A binder at this site has to cover exposed hydrophobic side chains while also satisfying the polar backbone of a neighbouring strand. The first job calls for nonpolar groups of the right size, and the second for well-placed hydrogen bonds to replace those made with water. The target is a PemK/MazF family toxin from a type II toxin-antitoxin system of Fusobacterium, and the binder is a nanobody. All structures and binding effects described here are computed, and none has been measured.

Target sequence: MEVLRVQKWGNSQGIRLPKKILKDLGIGVNDKIFKLAVILPITNNTKDFPFHVLLDERTNIKGAILCEHLRTVDLEERKYDKIEEIPEDLLEEVLEKVSLIFQ

Starting nanobody sequence: EVQLVESGGGLVQAGGSLRLFCAASGFTSDIYMDSWLRQAPGKRREWVALIVKGGKTDYADSVKDRFTISRDNAKNTVSLQMNSLKPEDTAIYFCARIEINILGMLLEGYEYWGQGTQVTVSS

A model of the two together, with the target as the first chain:
Amino acid sequence: MEVLRVQKWGNSQGIRLPKKILKDLGIGVNDKIFKLAVILPITNNTKDFPFHVLLDERTNIKGAILCEHLRTVDLEERKYDKIEEIPEDLLEEVLEKVSLIFQ
Amino acid sequence: EVQLVESGGGLVQAGGSLRLFCAASGFTSDIYMDSWLRQAPGKRREWVALIVKGGKTDYADSVKDRFTISRDNAKNTVSLQMNSLKPEDTAIYFCARIEINILGMLLEGYEYWGQGTQVTVSS
């Protein structure tokens, strides 16, 4: 089972989608995408939207994961910290919502 | 130039029906999701319904079984059929699209909004 981790760089934070998940979604056909990270941002400005997954008390990072706002980031050129893993139920919800966008 | 344009709003009596339309133009990605949201005066904007690329739908509990979202790919339109309307459904209704663009090596999600259309349900 894949594990999703919150990562932080500068003033930004988000969930990095692992290469296996990107491949399963059909995104990783370009060789250069393997050198870049695809992330889902985390925001403190939460809204009621079904593709936002709210973090709860089980994580130190607070806010919502924006499953619809995928971004490519060059994390190898940036200083970043792996902060924490998200709970399995939230992981499953994130993966389900991301997969629905690509169906 | 990408554009979303809502239409079909108006005044209707409680218990009535109304159909909203959202015309999409200028979009080039085939990875997208459409939704309707609404904002009543003095309240937070809330989502109403969504439809993903593959056709799966979801609804807010407050409108479930009364509203139906649908998409006509040939006409590039998304519609919201609203039945059994209540005064609490009075709001500005917005069409929104989230589009995932892949530009070379870059993947970016973008959010687009229409101008909104007023729906007023009189008691």

In the starting model, the nanobody's Met33 in CDR1, Trp47 in the framework, and Leu50 and Val52 in CDR2 gather around a target loop bearing Phe49, Pro50 and Phe51. Its Ile31 and Ile100 rest against the target's helical Ile101 and Phe102, while CDR3 pairs with the backbone of the target strand at Leu70 and Thr72. Each variant is made from, and compared with, the best design so far, called the incumbent.

The first variant combines L107S and E111Q in CDR3, and it ranks far lower than the starting design. In the incumbent, Leu107 lies against target Ile27 and Leu70 and hydrogen-bonds through its backbone to Thr72, while Glu111 bonds to target His69. The variant cannot be placed reliably on the target, so its contacts are unknown. Loss of a hydrophobic anchor at 107 is a plausible cause, but the two changes cannot be separated.

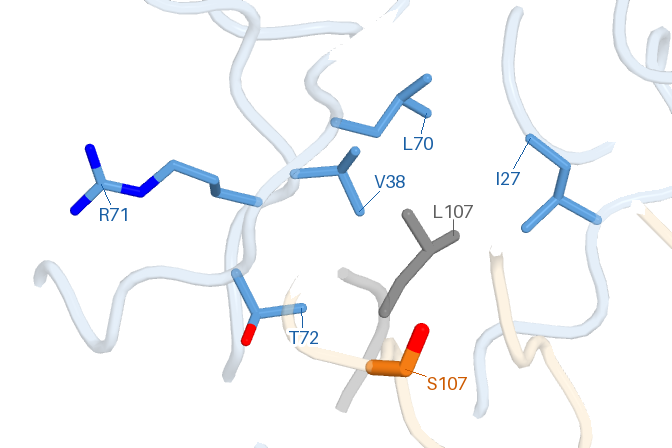
L107S is shown near target Ile27, Leu70 and Thr72, with the old side chain gray, the new one orange and target residues blue. Dashes in these pictures mark polar contacts in a single prediction; the text counts only contacts that most of the models share.

G104E with E108N, also in CDR3, ranks about level with the incumbent. Position 104 has no lasting contact as either glycine or glutamate. Glu108 leans on target Arg71, whereas asparagine only grazes Arg71 and Leu70. Elsewhere, Glu111 gains a salt bridge to target Lys47 and Val52 reaches target Leu100, but Met33 loses target Phe49. These shifts may offset one another, and neither change is kept.

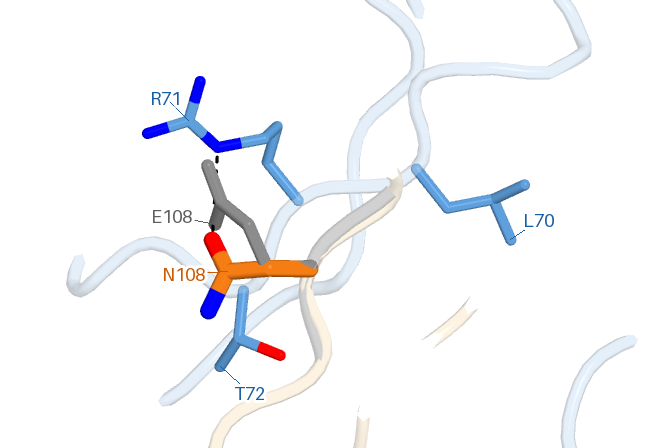
E108N is shown beside target Leu70, Arg71 and Thr72.

In CDR2, V52A is expected neither to help nor to hurt. Valine touches target Phe51, while the smaller alanine meets Gln103. The nanobody loses some contacts with target Phe49 and Pro50, but its Leu37, Arg44 and Ile98 gain others along the same loop. The packing seems able to redistribute, and the starting design remains the incumbent.

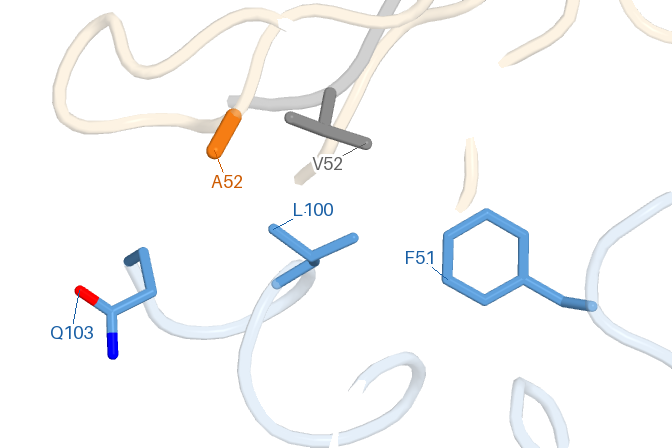
V52A is shown with target Phe51, Leu100 and Gln103.

The CDR3 pair M105G and E108Q outperforms the incumbent in silico. Met105 gives up its contact with target Lys32, and glycine merely brushes Val29, Asn30 and Thr72. Gln108 has no steady partner in this model. Meanwhile, the nanobody's Leu107 gains contact with target Val29, and Trp47 gains a hydrogen bond to the backbone of target Asp48. Removing a long side chain may let CDR3 settle more comfortably, although neither change can be credited alone. Both are carried forward.

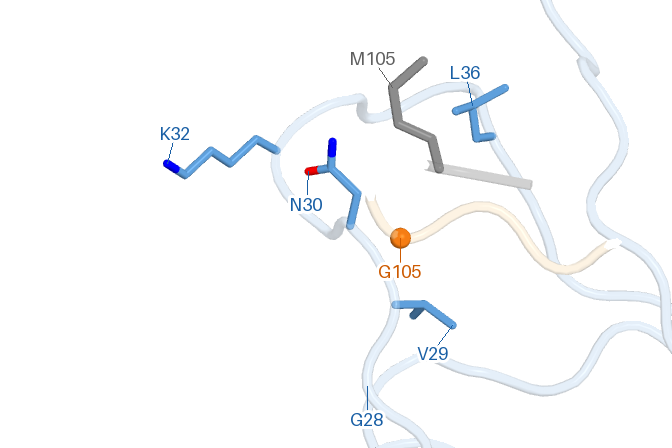
M105G is shown near target Val29, Asn30 and Lys32.

With D58F in CDR2, the nanobody is expected to be a stronger binder. Aspartate hardly reaches target Pro50, whereas phenylalanine lies against both Pro50 and Phe51. A carboxylate is costly to remove from water and gets little back from these nonpolar rings. An aromatic side chain can cover them with a broad hydrophobic face, which probably explains the gain from this single change. Phe58 joins the incumbent.

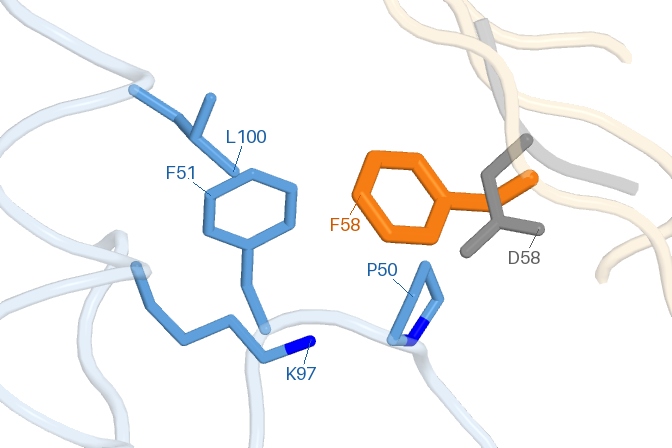
D58F is shown alongside target Pro50 and Phe51.

G105S leaves the ranking essentially unchanged. The incumbent's glycine skims target Gly28, Val29, Asn30 and Thr72, and serine makes similarly faint contact with target Ile33, Leu36 and Thr72. The added hydroxyl appears to find no useful partner, and Gly105 stays.

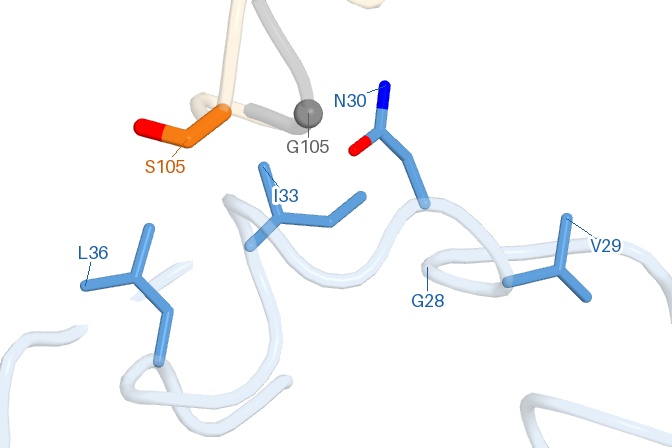
G105S is shown among target Gly28, Val29, Asn30, Ile33 and Leu36.

A variant carrying L107V and G109S in CDR3 ranks higher than the incumbent. Valine keeps leucine's contacts with target Ile27 and Val38, gives up Val29, Arg71 and Phe102, and picks up Leu70 along with a backbone-to-backbone hydrogen bond to Thr72. Gly109 only grazes target Leu70 in the incumbent. Serine pairs with that residue's backbone, makes further hydrogen bonds to the backbone of target Glu68 and Leu70, and rests against His69. The nanobody's Ile100 and Glu111 also gain packing against target Ile101 and His69, respectively.

Valine branches close to the main chain and generally favors an extended strand, while serine's short hydroxyl is well suited to reaching nearby peptide groups. Together they may hold CDR3 in better register with the target strand, although their separate shares are unknown. Both enter the incumbent.

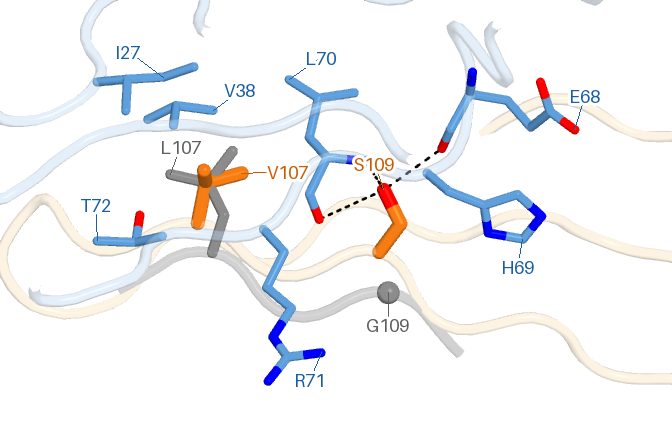
L107V and G109S are shown with target Ile27, Val38, Glu68, His69, Leu70 and Thr72.

G54R, in CDR2, performs much like the incumbent in silico. Glycine scarcely meets target Gln103, while arginine lies against it and bonds to its backbone. The nanobody's Met33 also reaches target Ile101. Ordering a long side chain against the end of the target chain may cost about as much as the new contacts return, and the change is not kept.

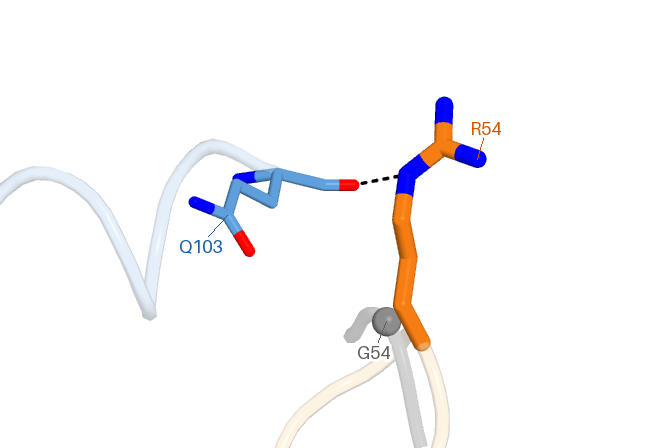
G54R is shown next to target Gln103.

The CDR3 change I98T has no clear effect on rank. Isoleucine and threonine both sit against target Glu68, although the nanobody's Glu111 loses its packing with target His69. Their shared branched shape may be enough here, whether or not it carries a hydroxyl. Ile98 is retained.

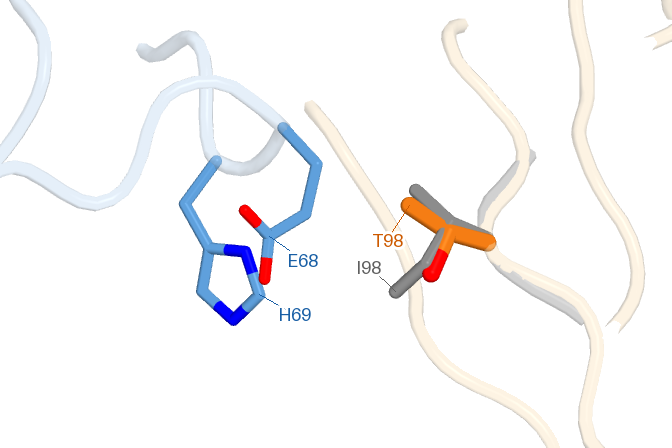
I98T is shown beside target Glu68 and His69.

With K56T in CDR2, predicted binding stays about the same. Lysine is long enough to lie against target Leu100, which threonine only just reaches. That contact apparently contributes little, and the incumbent stands.

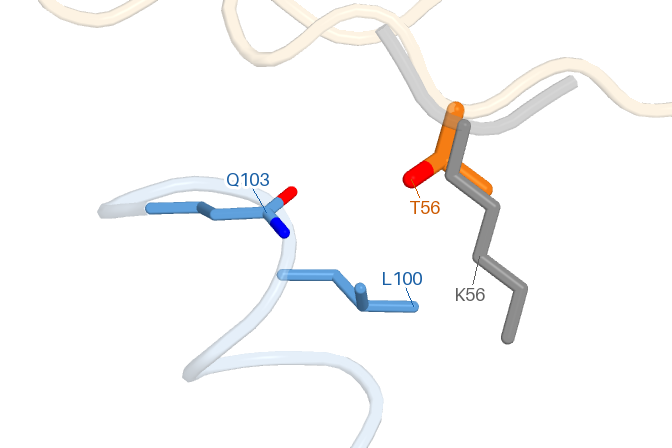
K56T is shown near target Leu100 and Gln103.

Combining V52A in CDR2 with G105A in CDR3 gives a variant that ranks alongside the incumbent. Ala52 loosens the contact with target Phe51. In the present incumbent, Gly105 makes a backbone hydrogen bond with target Gly28, whereas alanine leans on Gly28 and bonds through its backbone to target Thr72. Other contacts shift too: Met33 trades target Phe49 and Glu68 for Ile101, and the nanobody's Ile98 picks up Phe49. The two arrangements look roughly equivalent, and neither change is adopted.

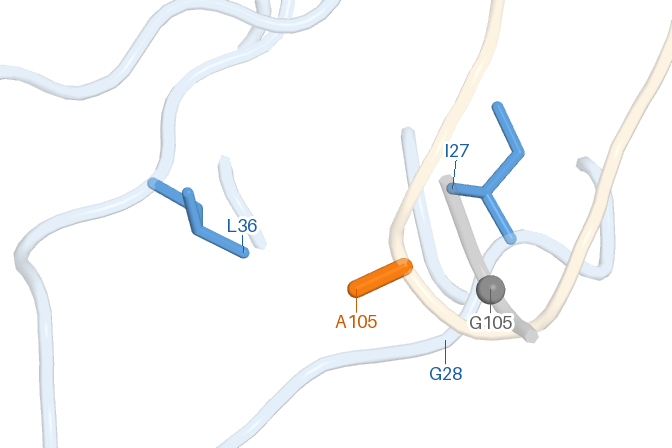
G105A is shown with target Ile27, Gly28 and Leu36.

I98T together with E111D is predicted to be neutral. Threonine again preserves the contact with target Glu68. Asp111 stays against target His69 and adds a hydrogen bond to it, perhaps without benefit because such a bond largely replaces one to water. The incumbent is unchanged.

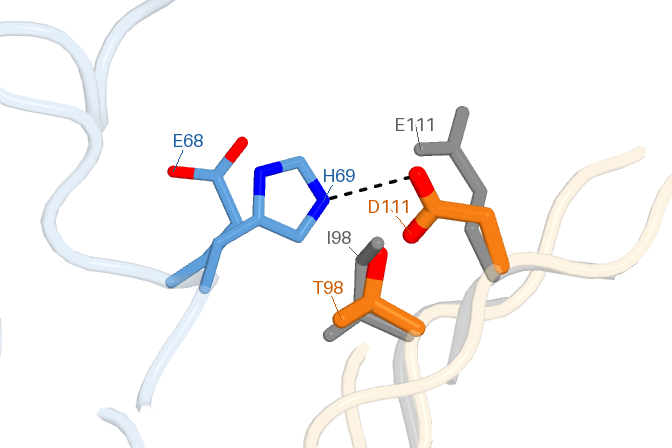
E111D and I98T are shown facing target Glu68 and His69.

M33V in CDR1, paired with I100Y in CDR3, underperforms in silico. Met33 spans target Phe49, Phe51 and Glu68, while the shorter valine touches Ile101 instead. Tyr100 keeps isoleucine's contacts with target Ile101 and Phe102, and it also presses against Glu68 and bonds to its backbone. At the same time, the nanobody's Ser109 loses its bond to that backbone, its contact with target His69 and its backbone pairing with target Leu70. The bulky tyrosine may displace Ser109, the valine may leave the aromatic loop poorly covered, or both. The pair is set aside.

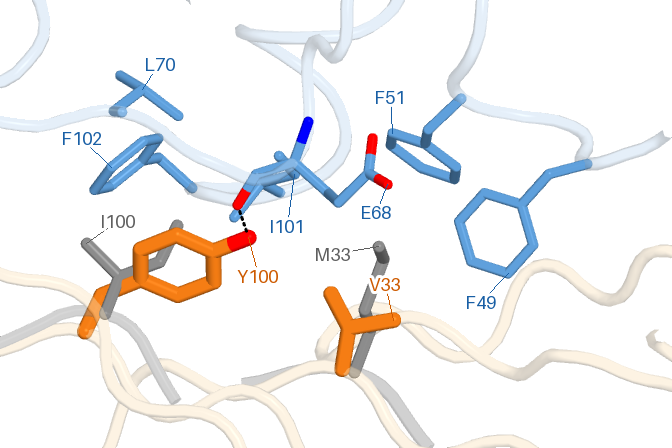
I100Y and M33V are shown among target Phe49, Phe51, Glu68, Ile101 and Phe102.

K53I in CDR2 with Q108E in CDR3 ranks about the same as the incumbent. Isoleucine meets target Gln103 just as lysine does. Gln108, which in this incumbent rests on target Arg71, gives way to a glutamate that only brushes Arg71 and Leu70. Opposite charges placed near each other do not necessarily form a salt bridge, and none appears here. Lys53 and Gln108 stay.

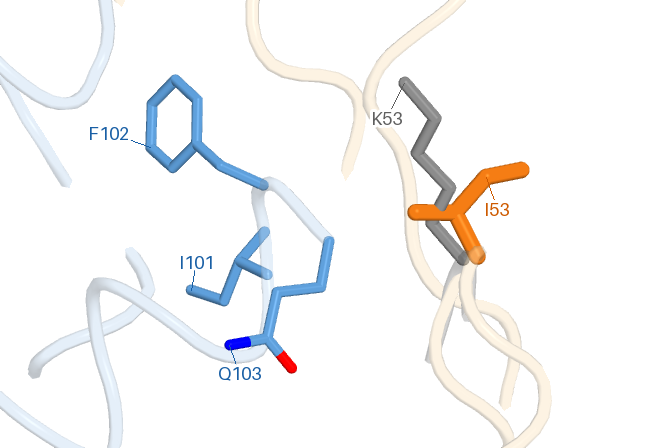
K53I is shown near target Ile101, Phe102 and Gln103.

A variant with G105A and E111I, both in CDR3, is expected to bind about as well as the incumbent. Alanine exchanges the backbone bond with target Gly28 for one to Thr72 and touches target Ile33. Ile111 lies against target His69 as glutamate does, suggesting that a charge is not essential there. Extra nonpolar contacts with target Phe49, Ile101 and Phe102 bring no evident advantage, and the changes are not carried forward.

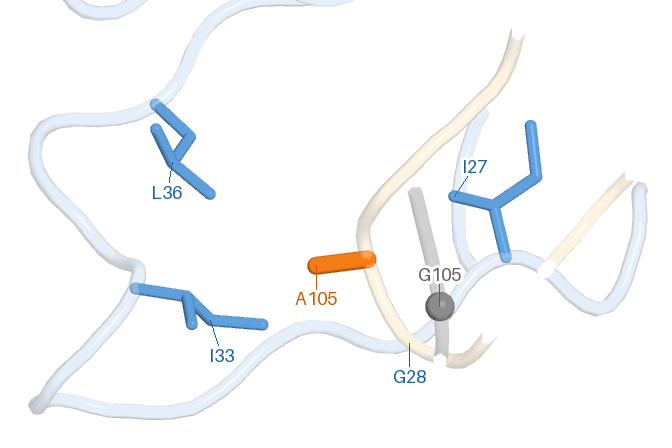
G105A is shown beside target Ile27, Gly28, Ile33 and Leu36.

L106M in CDR3 makes no appreciable difference in silico. Leucine and methionine both rest on target Thr72, which seems to accept either of these similarly sized nonpolar side chains. Leu106 remains.

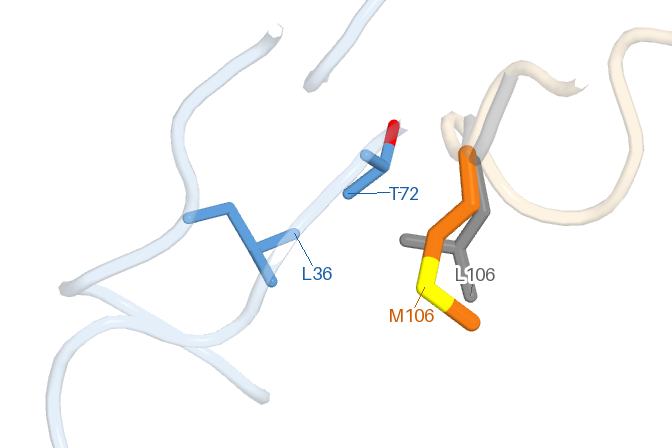
L106M is shown with target Leu36 and Thr72.

The best design overall carries D58F, M105G, L107V, E108Q and G109S. It ranks far higher than the starting nanobody, and its interface is predicted with moderate confidence.

Final nanobody sequence: EVQLVESGGGLVQAGGSLRLFCAASGFTSDIYMDSWLRQAPGKRREWVALIVKGGKTFYADSVKDRFTISRDNAKNTVSLQMNSLKPEDTAIYFCARIEINILGGLVQSYEYWGQGTQVTVSS

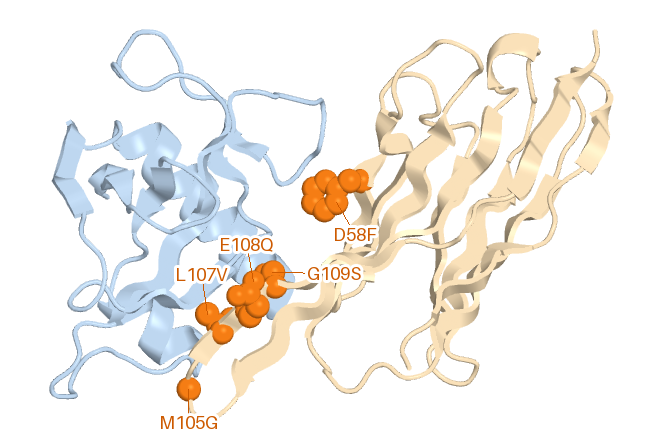
The whole final complex is shown with the target pale blue, the nanobody pale orange and the side chains that differ from the start as orange spheres.

The predictions favor a binder that covers the target's nonpolar patches while pairing with its strand. Around target Phe49, Pro50 and Phe51, they favor an aromatic ring over an aspartate at binder position 58, alongside Met33, Trp47 and Leu50. The binder's aliphatic Ile31 and Ile100 cover target Ile101 and Phe102. Along the strand, the preferred combination is a compact hydrophobic valine at binder position 107 and a small hydrogen-bonding serine at 109.

At binder position 105, glycine, alanine and serine rank alike, and positions 52, 53, 54, 56, 98 and 106 tolerate the alternatives tried. Neither 108 nor 111 appears to need a negative charge. The combinations to avoid are serine at 107 with glutamine at 111, and valine at 33 with tyrosine at 100. By inference, the models favor keeping position 107 hydrophobic, the target's aromatic loop covered and the hydrogen bonds to its strand undisturbed.